Our target is gamma-aminobutyric acid receptor-associated protein-like 1, from Osteoglossocephalai, with this sequence: MSSQYQRSVPVEVRRAEGERVRAKHPDKIPIIVERAQRSRAPELDKKKYLVPSDLTVGQLCFLIRQRVSLRPEEALFFFVNNSLPPSSSPLSAVYEEHHEEDLFLYMTYSNESVYGA

Our binder is a nanobody, and it starts out as: EVQLVESGGGVVQPGGSLRLSCAASGFTHRIVVMYWYRQAAGIERELIASIVLDVLKDYVDSVKGRFTISRDNSENTMYLQMNSLRAEDTGLYYCTASDQIDTPTYPVISERYWGQGTLVTVSS

Predicted complex (target, then binder):
């Protein structure tokens, strides 16, 4: 299932943006973060993020939780290609394995630990 | 101008303790992640600890249980408490920091700003 960003922006436009961002910021990872379609979690105000390559998945998720304004007891899970990446993984490793042809890494978040069922 | 200044390095015997400090100044945006790296002679820099805001802490396995990272948000100062020091902990210790810049289109976490380093020598 494609992301909302991919459905709304043509691939040639997304690739041009990804190439430009990677050329201008070679040590950063461009990421699209979207709410899973069936999640009840609050929606983010921004979906594009540009972060250092050695920021970990867990560090990014913590910062995203702050932007979503969740209470400490509320769960939030992050998915790449329908899998939960290890929180200790650097985003550069996740990016090398999972970036799309437009050079963006796509992540979805949900209040449930099973993506899309 | 952005500056990070490390202090607290020195010579200590094995099993001893040191507390490193990193004072940040000149940032116009909120610092969201701070790190400690170390570099032993002939080896590439190694990330050893990180802290997101003043809450989420991570450590490399070789220092877990011995080192504690903390941050004083009111003064933009980060600390590394090093206990049970070993000869292999010898090296130049750098602090780093990234701030978050909210642009009109999306948030950007900056590349790391680097300090000059403080030398730690563990020898008997």
């Amino acid at each position: 299932m494609s992301s909302q960003y991919q459905r709304s922006v043509p691939v040639e436009v997304r690739r041009a943006e990804g190439e430009r961002v990677r050329a201008k910021h070679p040590d950063k990872i461009p990421i699209i973060v979207e709410r899973a379609q069936r999640s009840r979690a609050p929606e983010l105000d921004k979906k594009k993020y540009l972060v250092p390559s050695d920021l970990t998945v867990g560090q990014l998720c913590f910062l995203i939780r702050q932007r979503v304004s969740l209470r400490p007891e509320e769960a939030l899970f992050f998915f790449v290609n329908n899998s939960l990446p290890p929180s200790s993984s650097p985003l550069s490793a996740v990016y090398e394995e999972h970036h799309e042809e437009d050079l963006f890494l796509y992540m979805t978040y949900s209040n449930e630990s099973v993506y899309g069922a | 101008e952005v500056q990070l200044v490390e202090s607290g390095g020195g010579v200590v015997q094995p099993g001893g303790s040191l507390r490193l400090s990193c004072a940040a100044s000149g940032f116009t945006h909120r610092i969201v992640v701070m790190y400690w790296y170390r570099q032993a002679a002939g080896i590439e820099r190694e990330l050893i600890a990180s802290i997101v805001l003043d809450v989420l802490k991570d450590y490399v396995d070789s220092v877990k249980g011995r080192f504690t990272i903390s941050r004083d948000n009111s003064e933009n100062t980060m600390y590394l408490q090093m206990n049970s020091l070993r000869a292999e902990d010898t090296g130049l210790y750098y602090c780093t920091a990234s701030d978050q810049i909210d642009t009109p289109t999306y948030p950007v976490i900056s590349e790391r700003y680097w300090g000059q380093g403080t030398l730690v020598t563990v020898s008997s």

The site spans a target strand around Lys48, Tyr49 and Leu50, and a helix carrying Gln59, Phe62, Leu63, Gln66 and Arg67. The nanobody's CDR3 loop runs along the strand, while CDR2 and a little of CDR1 rest on the helix. We number each chain sequentially, without an antibody numbering scheme. All the structures here are models, so every effect on binding is a prediction rather than a measurement.

We begin with Ser98Arg in CDR3, where the serine makes no consistent contact with the target. The result is a predicted gain, and this design becomes the parent sequence, the best so far, on which new edits are made and judged. The arginine lies against target Pro52 and forms a salt bridge with Asp54, while binder Tyr106 picks up contact with target Glu17. These additions probably outweigh the cost of bringing a positive charge near target Lys28.

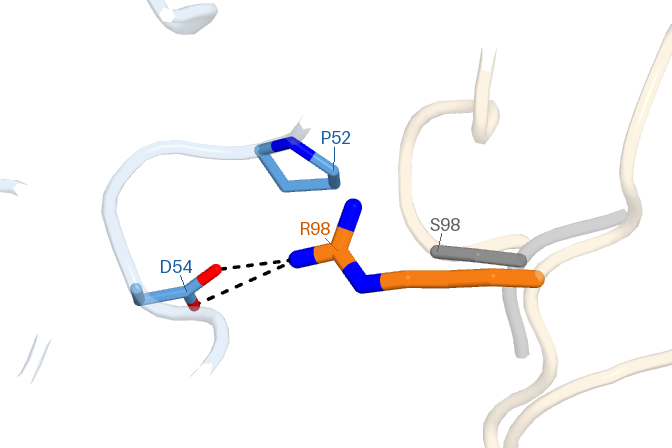
Ser98Arg, with the old side chain in gray, the new one in orange, and target Pro52 and Asp54 in blue. The close-ups each come from a single predicted structure, whose polar contacts are dashed; only those that persist from model to model count as bonds in the text.

Round two takes us to CDR2 with Leu53Tyr, replacing a leucine that rests on target Phe62 and Gln66. Predicted binding is weaker, so the leucine stays. Tyrosine keeps both neighbors and also reaches target Leu63, which leaves the loss unexplained by contacts alone. Its larger, stiffer ring may fit the helix less comfortably.

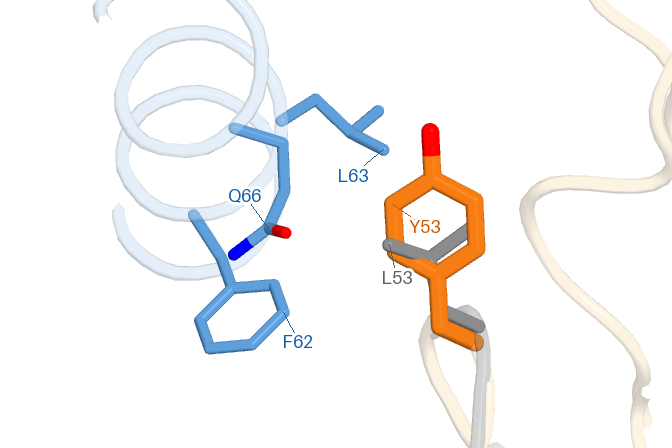
Leu53Tyr beside target Phe62, Leu63 and Gln66.

Round three pairs Leu56Thr with Glu111Thr. The leucine touches target Gln59 and Phe62, and the glutamate forms a salt bridge with target Lys28 while lying against the similarly charged Asp27. We see a large predicted loss and keep neither edit. The model cannot place this binder reliably, so there are no new contacts to read. Giving up hydrophobic surface and a charge pair together may be too costly, but we cannot divide the blame.

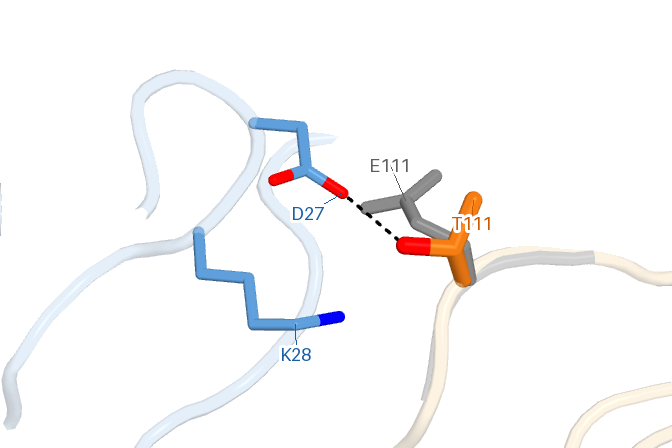
Glu111Thr with target Asp27 and Lys28.

Next comes Arg112Pro, at a CDR3 arginine that pairs with target Asp54. This edit is predicted to weaken binding, and the parent sequence stands. Proline finds no stable partner, and binder Tyr106 loses its contact with target Glu17. Binder Arg98 no longer sits near target Lys28, but that relief apparently cannot make up for the missing salt bridge and a more constrained backbone.

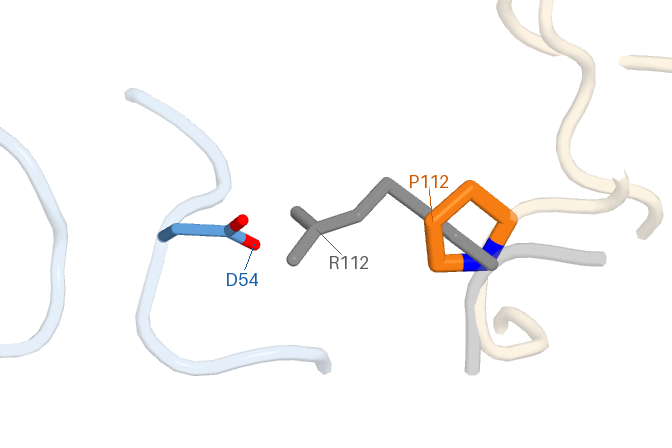
Arg112Pro with target Asp54.

In round five, Gln100Met and Thr105Asp come together. The glutamine only grazes target Arg67, and the threonine lightly brushes target Glu17 and Lys48. Predicted binding is improved, and both edits join the parent sequence. Methionine now settles against Arg67, whose long side chain offers nonpolar surface beneath its charged tip. The aspartate only skims Lys48, though its negative charge may suit that neighbor. Either edit, or both, could be responsible.

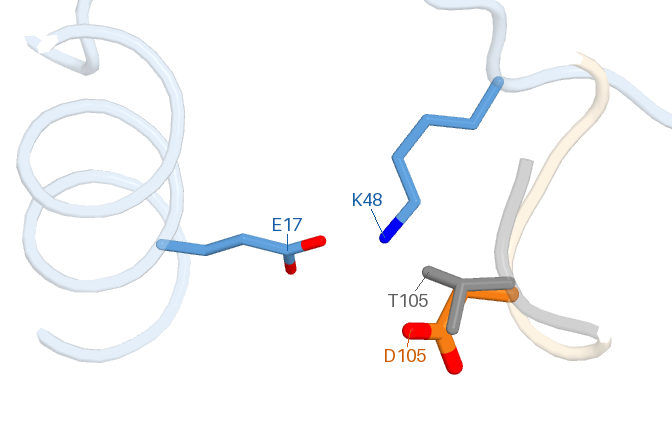
Thr105Asp with target Glu17 and Lys48.

Back in CDR2, round six tries Val52Leu, where the valine nestles among target Gln59, Phe62 and Leu63. Predicted binding is much weaker, and we keep the valine. Leucine touches the same residues, but the hydrogen bond from binder Ser50 to target Gln59 disappears. A plausible reading is that space is tight here, and even one more carbon disturbs how the loop sits.

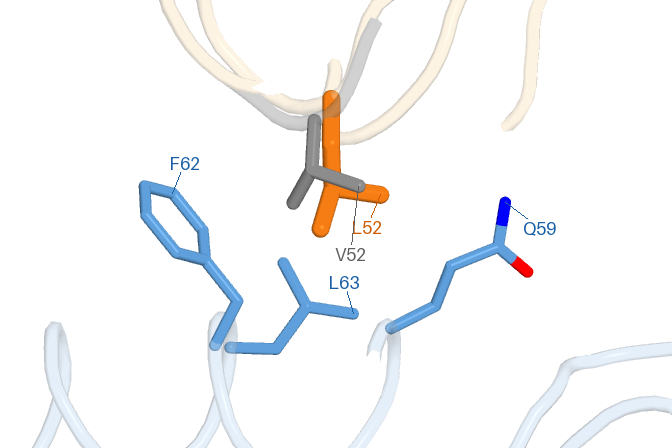
Val52Leu among target Gln59, Phe62 and Leu63.

Round seven is Val108Phe, at a CDR3 valine that lies against target Lys28 and Leu50. It brings a predicted loss and is set aside. The phenylalanine keeps Leu50 but gives up Lys28, while binder Thr103 gains a backbone hydrogen bond to target Lys46. The ring may be too bulky to lie where the compact valine does.

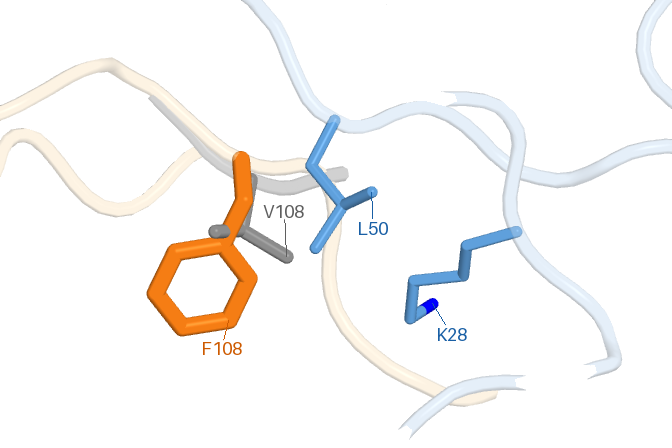
Val108Phe beside target Lys28 and Leu50.

Now we combine Tyr35Phe and Leu56Ile. The tyrosine, in CDR1, makes only glancing contact with target Leu55, and the leucine leans on target Phe62. Predicted binding is sharply reduced, so both edits are dropped. Binder Phe35 has no lasting contact, while Ile56 still meets the target's Phe62. Such small differences do not explain so large an effect. The missing hydroxyl or the altered branching could matter, and this round cannot separate them.

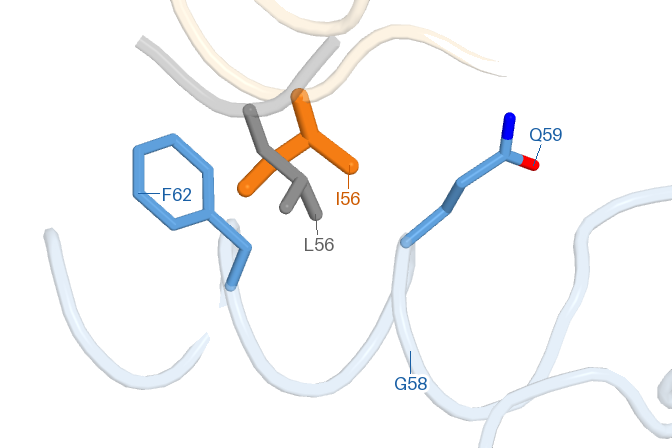
Leu56Ile with target Gly58, Gln59 and Phe62.

Round nine makes Val33Pro in CDR1, where the valine just brushes target Leu55, Gln59 and Leu63. The predicted loss is large, and the valine remains. Proline sits against Leu63, but its neighbors shift: binder Val32 leaves that leucine, and binder Ser50 and Val52 both lose target Gln59. Binder Met100 gains target Tyr49 and Leu63, and binder Asp105 pairs with target Arg20, evidently without compensating. Proline probably distorts a backbone that positions other residues on the helix.

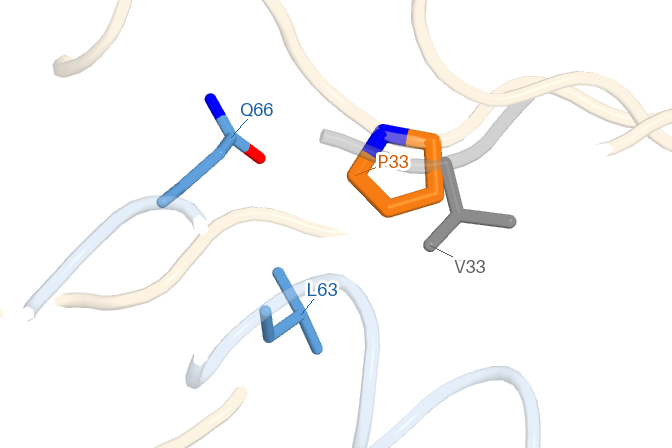
Val33Pro near target Leu63 and Gln66, with the old binder laid onto the new pose.

Round ten is Pro107Val. This CDR3 proline touches target Lys46 and Tyr49, and its backbone hydrogen-bonds to that of target Leu50. The edit is predicted to strengthen binding, and it enters the parent sequence. Valine preserves those contacts, reaches target Arg67, and adds a hydrogen bond between its backbone and that of target Lys48. Nearby, binder Met100 meets target Leu63, and binder Thr103 makes a backbone hydrogen bond to Lys46. Remember that proline has no amide hydrogen to donate. Replacing it likely lets the loop pair more fully with the target strand.

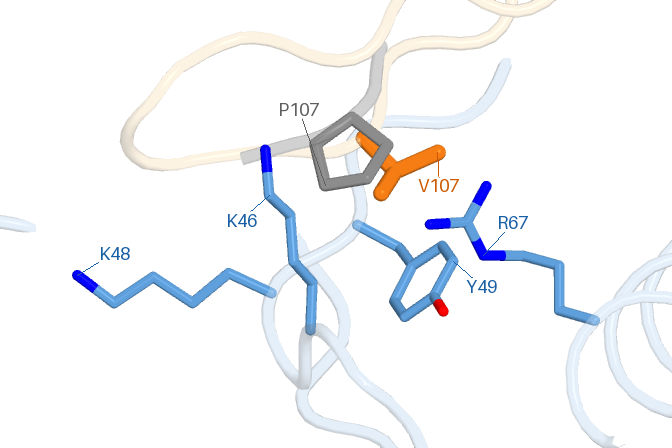
Pro107Val with target Lys46, Lys48, Tyr49 and Arg67.

With Asp102Glu, we lengthen a CDR3 side chain that forms a salt bridge with target Arg67. Predicted binding is essentially unchanged, so the aspartate stays. Glutamate pairs with both Arg67 and target Lys46, but binder Val107 loses its contact with Arg67. The two changes may roughly cancel.

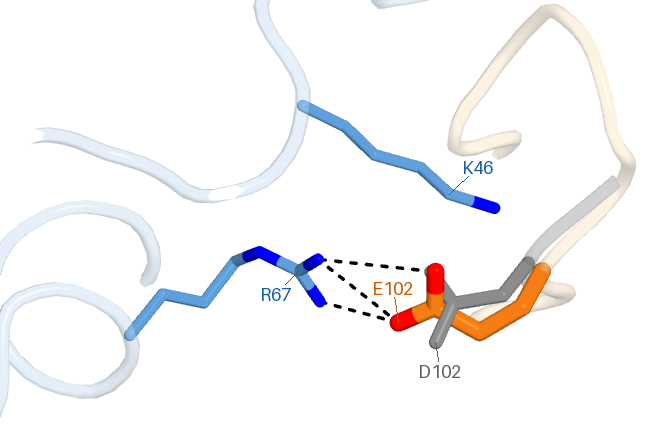
Asp102Glu with target Lys46 and Arg67.

Round twelve tries Arg98Lys, at the arginine that touches target Pro52 and pairs with Asp54. There is no clear predicted gain or loss, and the parent sequence keeps arginine. Lysine makes the same contacts, although binder Asp102 now lies near the negative target Asp45 and binder Val107 slips off target Arg67. Either long, positive side chain seems able to serve here.

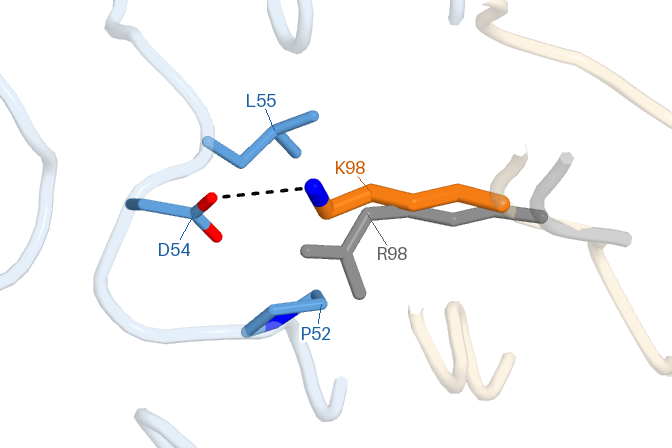
Arg98Lys beside target Pro52, Asp54 and Leu55.

Then we have Pro104Tyr, at a proline that now only grazes target Lys46. Predicted binding stays about level, and the edit is not carried forward. Tyrosine hardly engages that lysine either, which suggests this side chain contributes little. Binder Asp102 gains a salt bridge with Lys46, while binder Asp105 settles against target Lys48 but also nears the like charge of target Glu17.

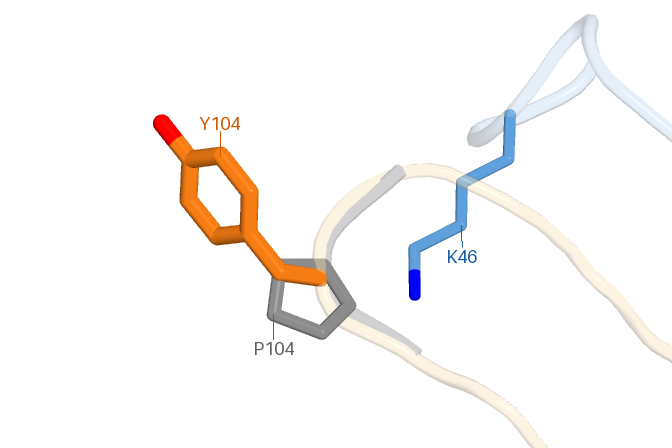
Pro104Tyr with target Lys46.

Round fourteen joins Val107Ile to Val108Ile. The first valine touches target Lys46, Tyr49 and Arg67 and bonds to the backbone of Lys48 and Leu50, while the second rests on target Lys28 and Leu50. Together the edits leave predicted binding about the same, so both valines remain. The isoleucines reproduce all those contacts, and binder Asp102 pairs with Lys46 while approaching the negative target Asp45. There seems to be room for a little more bulk, with no evident reward.

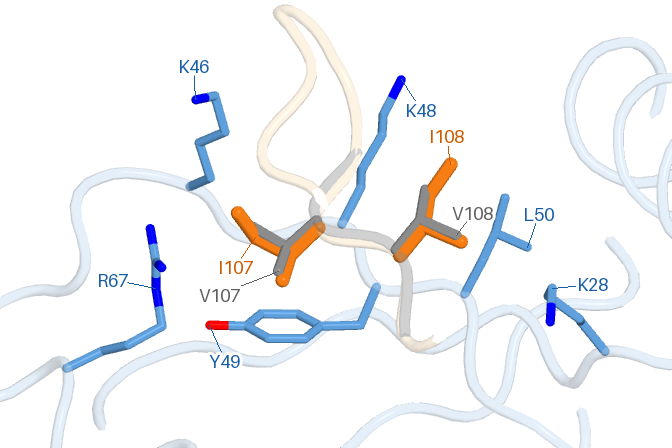
Val107Ile and Val108Ile with target Lys28, Lys46, Lys48, Tyr49, Leu50 and Arg67.

In round fifteen, Thr103Asn changes a residue that makes a backbone hydrogen bond to target Lys46. Predicted binding is effectively unchanged, and we stay with threonine. Asparagine keeps the bond, and binder Asp102 gains a salt bridge to the same lysine. A contact made through the backbone plausibly depends little on which small polar side chain is attached.

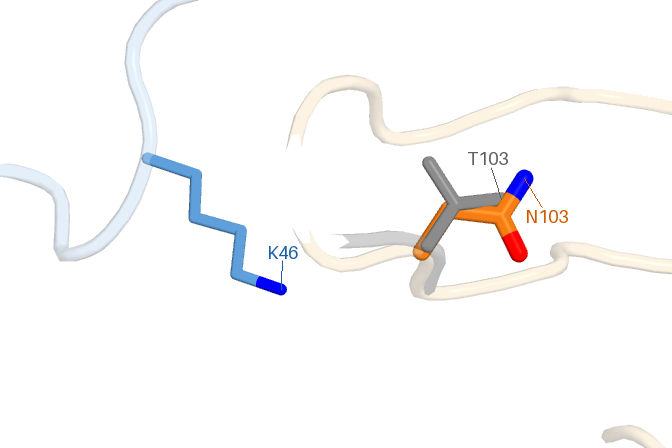
Thr103Asn with target Lys46.

Pro104Ala returns us to the proline at the fringe of target Lys46. Predicted binding is neither clearly stronger nor weaker, and the parent sequence holds. Alanine makes the same faint contact, and binder Asp102 moves near target Asp45. With proline, tyrosine and alanine faring alike, this position appears tolerant of quite different shapes.

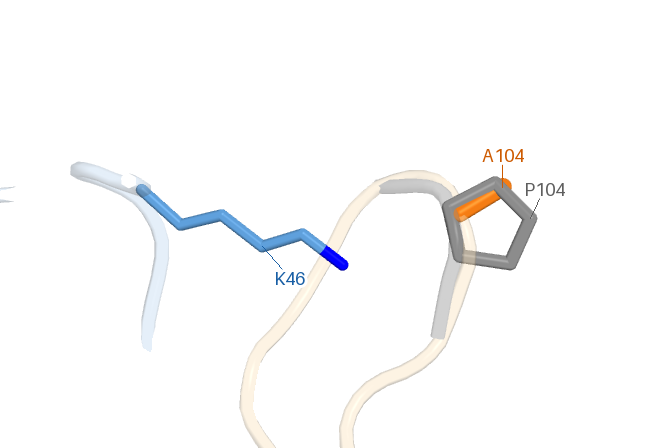
Pro104Ala with target Lys46.

Round seventeen is Val107Leu, at the valine that contacts target Lys46, Tyr49 and Arg67 and pairs with the strand's backbone. We find little change in predicted binding and keep valine. Leucine retains Tyr49, Arg67 and the backbone bonds to target Lys48 and Leu50, but lets go of Lys46. Binder Met100 loses target Leu63, and binder Asp102 pairs with Lys46 while nearing target Asp45. Valine, isoleucine and leucine all supply the amide hydrogen that proline lacks, which supports backbone pairing as the feature that matters.

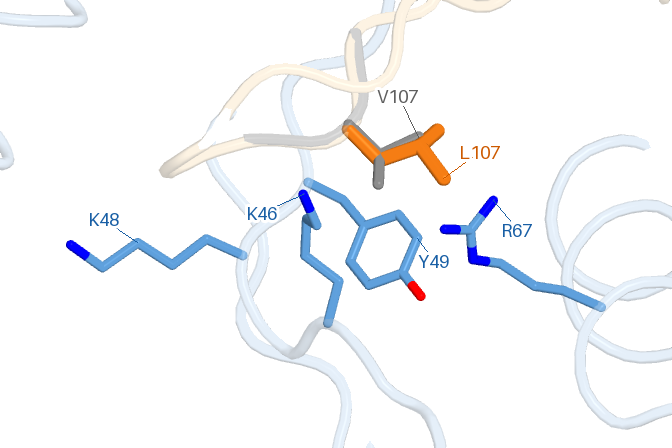
Val107Leu with target Lys46, Lys48, Tyr49 and Arg67.

So the best design overall comes from round ten, carrying Ser98Arg, Gln100Met, Thr105Asp and Pro107Val. Its predicted binding is much stronger than that of the starting design, and its interface is modeled with confidence. Here is its sequence: EVQLVESGGGVVQPGGSLRLSCAASGFTHRIVVMYWYRQAAGIERELIASIVLDVLKDYVDSVKGRFTISRDNSENTMYLQMNSLRAEDTGLYYCTARDMIDTPDYVVISERYWGQGTLVTVSS

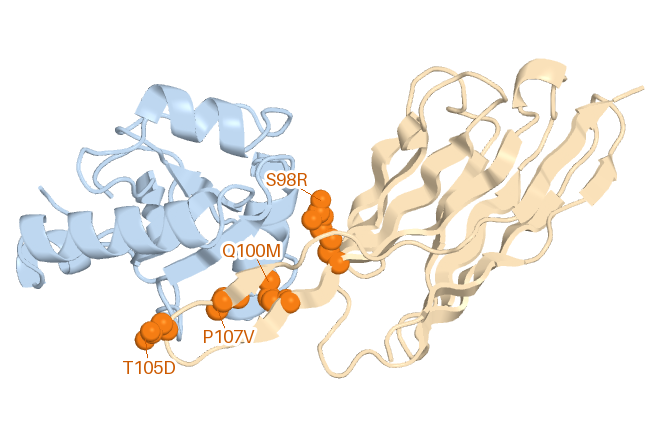
The whole final complex, with the target in pale blue, the binder in pale orange, and side chains that differ from the start as orange spheres.

What, then, does this target want? Along its strand, the predictions favor a CDR3 that pairs backbone to backbone with target Lys48 and Leu50, through binder positions 107 and 109. They favor an aliphatic residue with a free amide hydrogen at 107 and a compact, branched one at 108. On either side, binder Tyr106 and Ile109 cover hydrophobic surface, though neither was varied.

Around that core, the predictions favor a long positive side chain at binder position 98 and arginine at 112, both facing target Asp54, and accept either acidic residue at 102, facing target Arg67. Binder Met100 and Asp105 are supported only as a pair. On the helix, target Phe62 and Leu63 are covered by the binder's Val32, Val52, Leu53, Val55 and Leu56, and the models favor leaving this aliphatic patch as it is.

The predictions argue against extra bulk at binder position 52, aromatic rings at 53 or 108, and proline at 33, 107 or 112. They also caution against changing Leu56 together with Tyr35 or Glu111, though the individual costs are unknown. Binder positions 103 and 104 offer more freedom, with little predicted reward from the edits tried.